The target is a glycoside hydrolase family 15 protein from Actinomycetes.

Target sequence: MLGRARPGHRPLRARPDPEPRLGRRRPARWRSARAQVRDFVETRCFSSVHQCYTRSADSSELDAAVLLGLLHGYARPGDPRMRATVDAVARELRHGPFVDRYSGEDGLRGSEGAFLACSFWLAECLARTGRLDEATALMDDLVGLANDVGLYGEEIDPATGAFLGNLPQGLSHLALISAARAIDSIAEAADG

Starting minibinder sequence: MSLEEEIGRALSEFIRALLSGSSRSRSAHDRLVRLLKSSDDPEYLIFADEVESAYRFFKRRRSR

Backbone model:
């Protein structure tokens, strides 16, 4: 009703199958992680994005997961609020190459850690909002830090570079791939 | 081991090789792409394109 339905969609009437034994294929581990991230963004972070937009640039409850809302296409690239949200995250949650999940410093950060996927989300958002040089520099920094013990799903202390704990490896890997693809595609189009 | 489990392991190997600058990154890339394309699942084929793009990003930066 909110304009979400697509033209040419299947008839709405559901019809039970004669053989409903295998309704769902078990998803790949990385596909399940992608689906979980999408569900999280749609149920939790979209409200946070709305609060950030409606409360102004001095929002007290900024959550880096709002970047996933931008990446999932909930905002258009030219939307001034999209750029303002990217600026707020980079200003309030970023420490060098690392991006904290929450401005409130709750339990997700660990003692002093950063959520590595958030850094890759920011890099992709920078690229998609016309800040390609900044996106590339951030990716270079993150990749350089990974050369020692790698991005194997562990948190890194932004002050020392030491690993602090464990993060879902799949989420960090997917975010890295998505950011690299976006930067490569945008750079390629700019060369054209 | 299922195709999905093989893909998950191949992905981890590919990311590790990319980040370490290992000479194994080409073979890890090729294995991951082959596994993704071995099914006709459109989501796997899309992901294979993403993997190829990411690999090009890392190759370009190393060659320059």

All structures described here, and all effects on binding, were computed rather than measured.

The first step, L36Y/F47R, left predicted affinity essentially unchanged. It added an aromatic ring to the binder's second helix and traded one for a positive charge in the third. Neither design could be placed reliably on the target, and the starting sequence remained the incumbent.

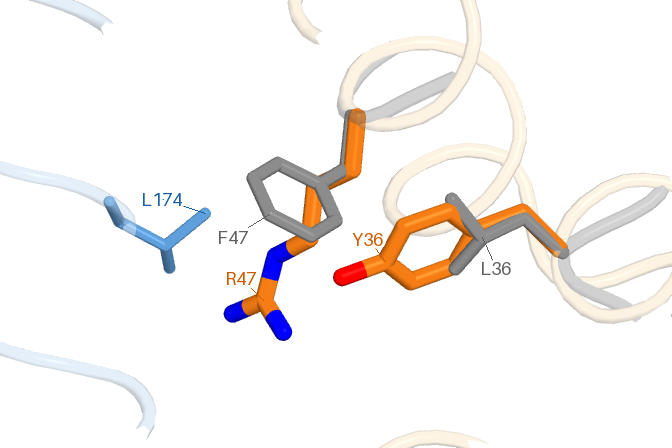
L36Y/F47R near target Leu174, with the old binder laid onto the new pose, old side chains in gray, new ones in orange and target residues in blue. Each close-up shows one of several predicted models, with close polar atoms joined by dashes; the discussion ignores those that don't recur across predictions.

The combination I15V/A54L/R56L/R60W was predicted to impair binding. It shortened a side chain in the first helix and made the third more hydrophobic, at the expense of two arginines. Without a dependable pose, no contact could explain the loss.

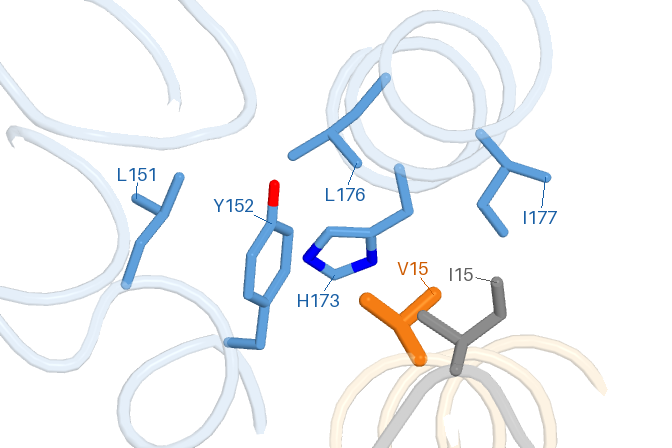
I15V with target Leu151, Tyr152, His173, Leu176 and Ile177.

On its own, I15V made no appreciable difference to the modelled interaction and was not retained. The pose stayed uncertain, but the previous loss now seemed to have required at least one of the third-helix mutations.

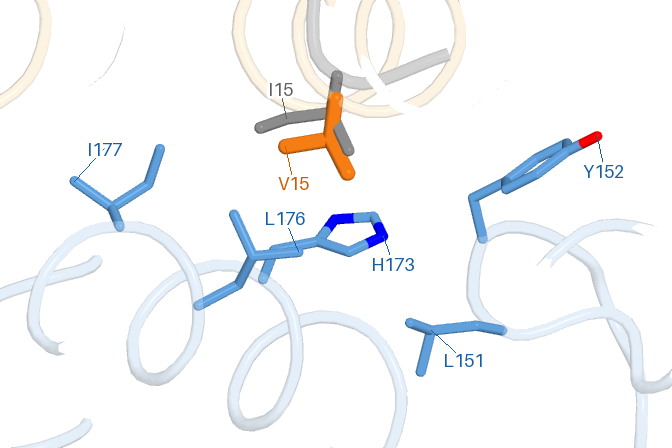
The single mutation I15V beside target Leu151, Tyr152, His173, Leu176 and Ile177.

E50Y was likewise expected neither to help nor to hurt. Replacing this third-helix carboxylate with an aromatic ring did not settle the binder's position, and the incumbent stood.

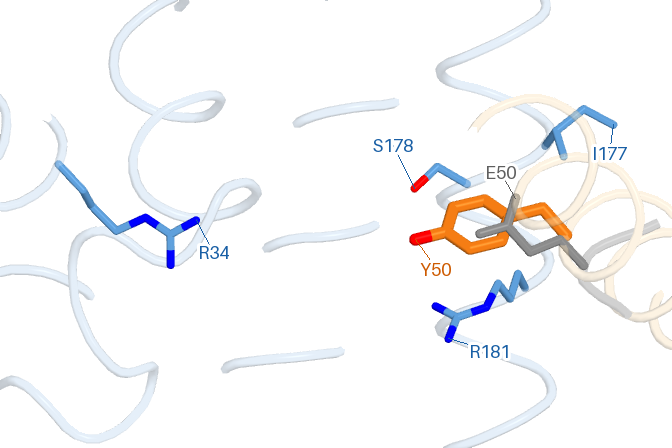
E50Y with target Arg34, Ile177, Ser178 and Arg181.

With E4S/R16Q/L19T/F57I, predicted affinity was lower. The first helix lost two charges and exchanged a leucine for a polar threonine, while the third lost an aromatic ring. The structures were again too uncertain to suggest a cause.

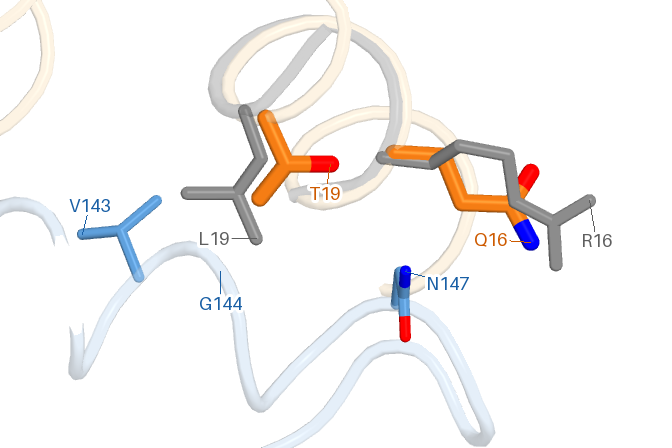
R16Q/L19T near target Val143, Gly144 and Asn147, with the old binder laid onto the new pose.

The next step, E4D/S12T/L19V/E50Y, was predicted to improve binding and became the incumbent. A well-defined pose now emerged. Along the binder's first helix, Asp4 formed a salt bridge with target Arg34, Thr12 grazed target Leu151 and His173, and the nonpolar Val19 rested against target Val143, Ala146 and Tyr152. In the third helix, Tyr50 lay against target Phe40, Ser178 and Arg181. Since E50Y alone had been neutral, the gain presumably needed one or more of its companions.

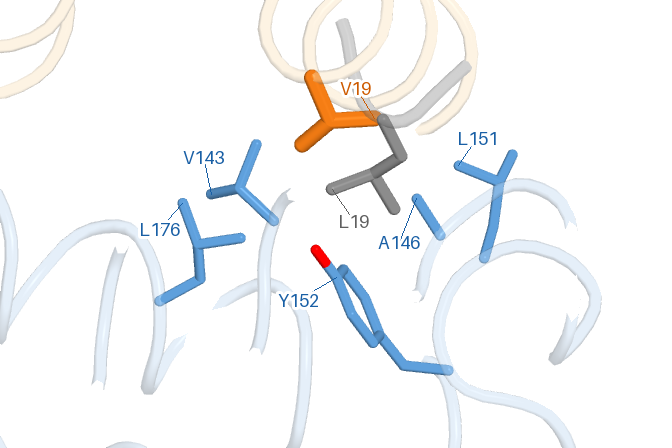
L19V with target Val143, Ala146, Leu151, Tyr152 and Leu176.

D4W/Y44D was expected to hurt. Binder Trp4 gave up the salt bridge to target Arg34 and leaned on target Ala28, Arg29, Trp30 and Leu164. In the third helix, Tyr44 had packed against target Arg34 and Val37 and hydrogen-bonded to the Arg34 backbone, whereas Asp44 paired with that arginine's charge and hydrogen-bonded to target Trp30. The pose shifted, and the binder lost its packing on target Arg38 and Val41. New salt bridges appeared, but perhaps could not make up for the lost packing. The variant was set aside.

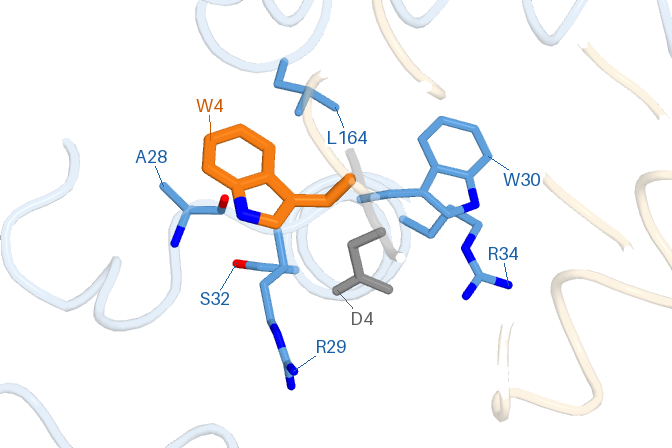
D4W with target Ala28, Arg29, Trp30, Ser32, Arg34 and Leu164.

G8Y/S53A made the modelled interaction much stronger and was carried forward. Local contacts explained little: binder Gly8 had only brushed target Ala33, Tyr8 only brushed target Pro168, and binder residue 53 met target Arg181 both before and after. Elsewhere, binder Val19 reached target Gly150 and binder Arg64 paired with target Asp140, while binder Tyr44 lost its hydrogen bond to the target backbone. Both mutations introduced residues more inclined to form helices, so they may have steadied the fold, although neither was tested alone.

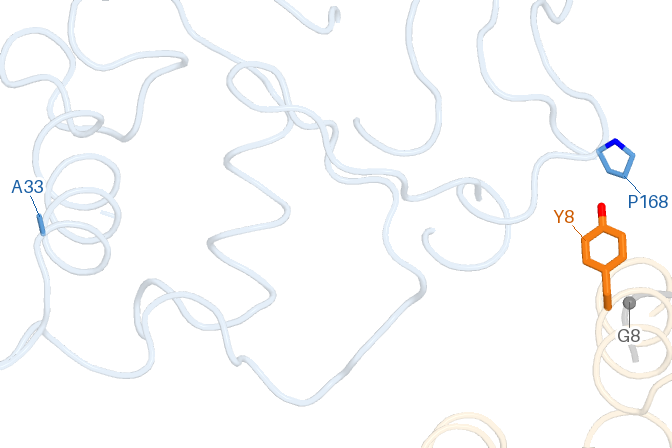
G8Y with target Ala33 and Pro168.

R56K was expected to give a much weaker binder. Arg56, in the third helix, had formed a salt bridge with target Asp184, which the lysine scarcely reached, and the pose shifted. The charge was conserved, so the incumbent's advantage probably lay in arginine's greater length and its broad guanidinium group, which can engage both oxygens of a carboxylate.

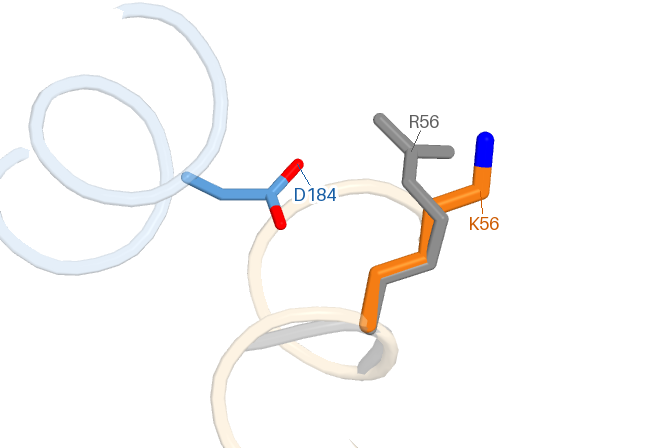
R56K and target Asp184, with the old binder laid onto the new pose.

Predicted affinity was also far lower with I15N, which was discarded. Binder Ile15 had nestled against target Leu151, His173 and Ile177, but with asparagine no reliable pose remained. A polar amide was probably costly to bury on this largely hydrophobic patch, where it would shed water with few hydrogen bonds to compensate.

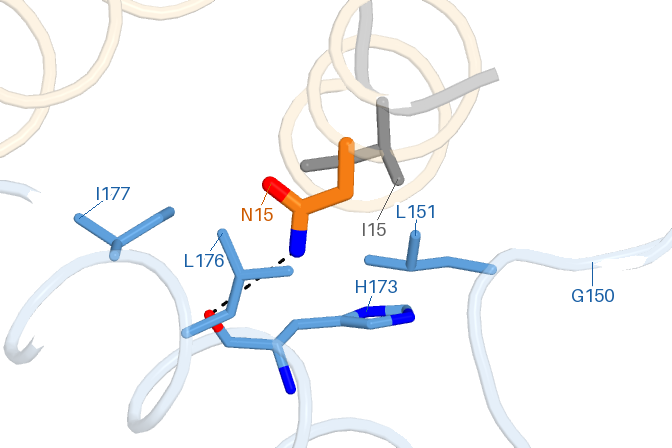
I15N with target Gly150, Leu151, His173, Leu176 and Ile177.

F47W was expected to help, and the variant replaced the incumbent. Phe47, in the binder's third helix, had covered target Leu174 and Ile177. The larger indole kept those contacts and extended to target Trp30, plausibly joining two nonpolar surfaces. The first helix also engaged this region, with Ile7 against target Trp30 and with Asp4 and Glu5 forming salt bridges to target Arg31 and Arg29, respectively. Binder Tyr50 lost contact with target Ser178.

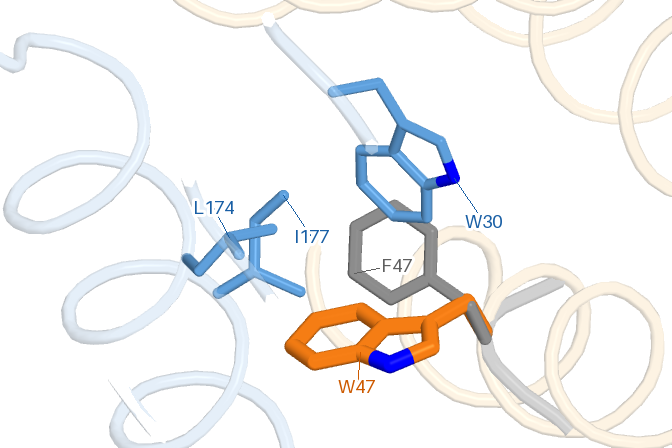
F47W with target Trp30, Leu174 and Ile177, the old binder being laid onto the new pose.

Under D4E/Y50D/F57Y/S63G the modelled interaction became far weaker. Binder Glu4 left target Trp30 and Arg31 for Arg26 and Pro27, and binder Asp50 replaced the tyrosine's hydrogen bond to target Arg181 with a salt bridge. Binder Tyr57 kept the phenylalanine's contacts with target Met139, Ala180 and Ile183, but brought a hydroxyl to that nonpolar site. Binder residue 63 had no persistent partner in either form. The pose moved, and binder Glu5, Glu43 and Tyr44 lost polar links to target Arg29, Arg34 and Trp30, respectively. No single mutation could be blamed, and none was kept.

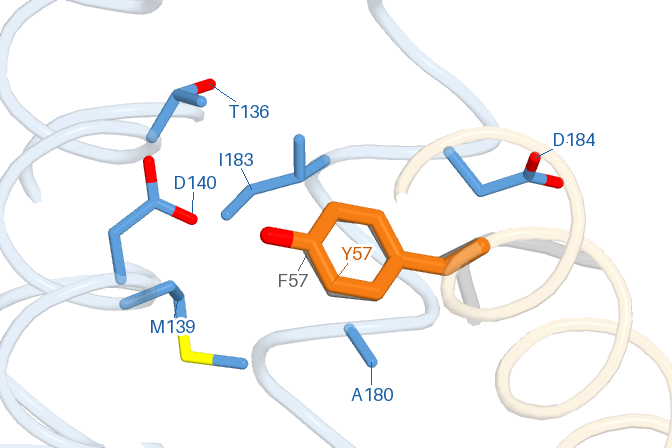
F57Y with target Thr136, Met139, Asp140, Ala180, Ile183 and Asp184.

E5T/R61Y was predicted to impair binding and was dropped. Binder Glu5 had touched target Ala28 and paired with Arg29, whereas threonine made no lasting contact. At the opposite end, binder Tyr61 still packed on target Val143 but offered target Asp140 a hydrogen bond in place of the arginine's salt bridge. The bridge from binder Asp4 to target Arg31 also disappeared. Poorer charge complementarity was a likely cause, though the two mutations were not separated.

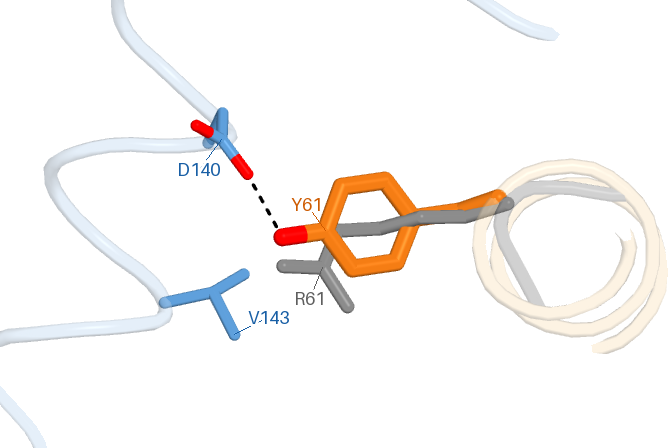
R61Y with target Asp140 and Val143.

Applied to the current incumbent, I15V again left predicted affinity about level and was not adopted. The valine retained target Leu151, Tyr152 and His173 but no longer reached Ile177. Binder Leu11 gained contact with target Leu174, and the salt bridges of binder Asp4 and Glu5 lapsed. Taken with the asparagine variant, this suggested that hydrophobicity mattered more here than exact size.

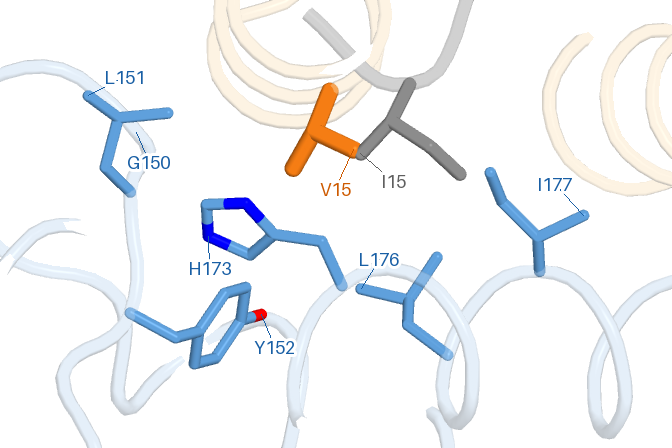
I15V with target Gly150, Leu151, Tyr152, His173, Leu176 and Ile177.

F57G was expected to hurt severely and was not kept. It removed the binder's ring from target Met139, Ala180 and Ile183, and the pose could no longer be defined. The loss of hydrophobic burial and the flexibility of glycine within a helix could both have contributed.

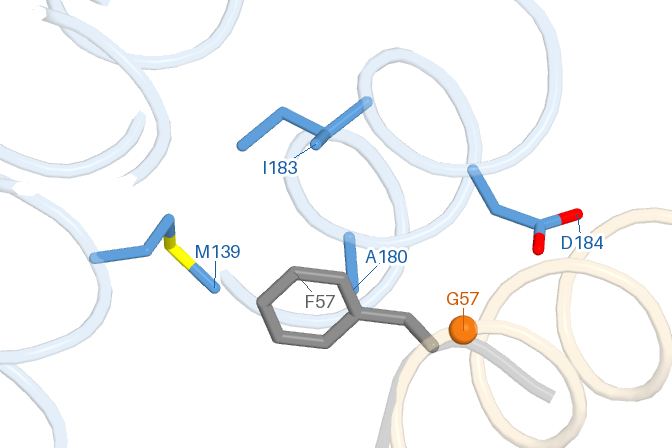
F57G with target Met139, Ala180, Ile183 and Asp184, the variant being laid onto the earlier design's pose.

L18V had little effect on predicted binding, and the incumbent stayed. Neither side chain at this first-helix position made sustained contact with the target, which probably explained the tolerance. Elsewhere, binder Arg60 gained a salt bridge to target Asp191, while binder Glu5 and Tyr44 lost polar links to target Arg29 and Trp30.

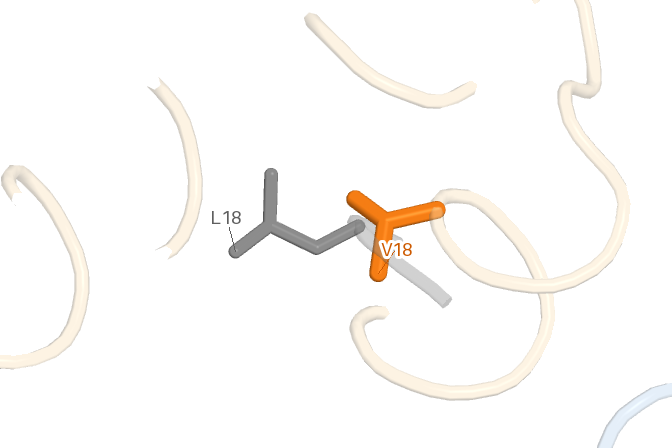
L18V, with no target residue close enough to be drawn.

The best design overall was therefore the one reached with F47W, carrying E4D/G8Y/S12T/L19V/F47W/E50Y/S53A. It had a confidently modelled interface and was expected to be a far stronger binder than the starting sequence.

Final sequence: MSLDEEIYRALTEFIRALVSGSSRSRSAHDRLVRLLKSSDDPEYLIWADYVEAAYRFFKRRRSR

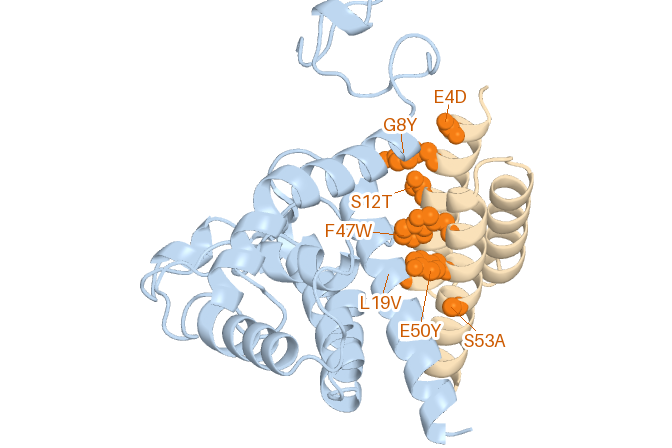
The final complex, with the target in pale blue, the binder in pale orange and side chains that differ from the start as orange spheres.

For this target, the predictions favored a hydrophobic center flanked by complementary charges. The center called for a nonpolar side chain at binder position 15, against target Leu151, Tyr152 and His173, with isoleucine and valine about equally suitable. It also called for phenylalanine at 57, over target Met139, Ala180 and Ile183, and for tryptophan in preference to phenylalanine at 47, spanning target Trp30, Leu174 and Ile177. Binder Ile7, Tyr8, Leu11, Leu36 and Tyr44 completed the packing around target Trp30, and binder Tyr50 and Ala53 met target Arg181, although their individual contributions were not established.

On one flank, acidic binder residues at 4, 5 and 43 faced target Arg31, Arg29 and Arg34, although the first two bridges could lapse at little predicted cost. On the other, binder arginines at 56 and 60 met target Asp184, and those at 61 and 64 met target Asp140. The predictions argued most clearly against lysine at 56, a polar amide at 15 and glycine at 57. They also disfavored, with less certain attribution, the combinations that replaced Asp4 and Tyr44 or removed the charges at 5 and 61.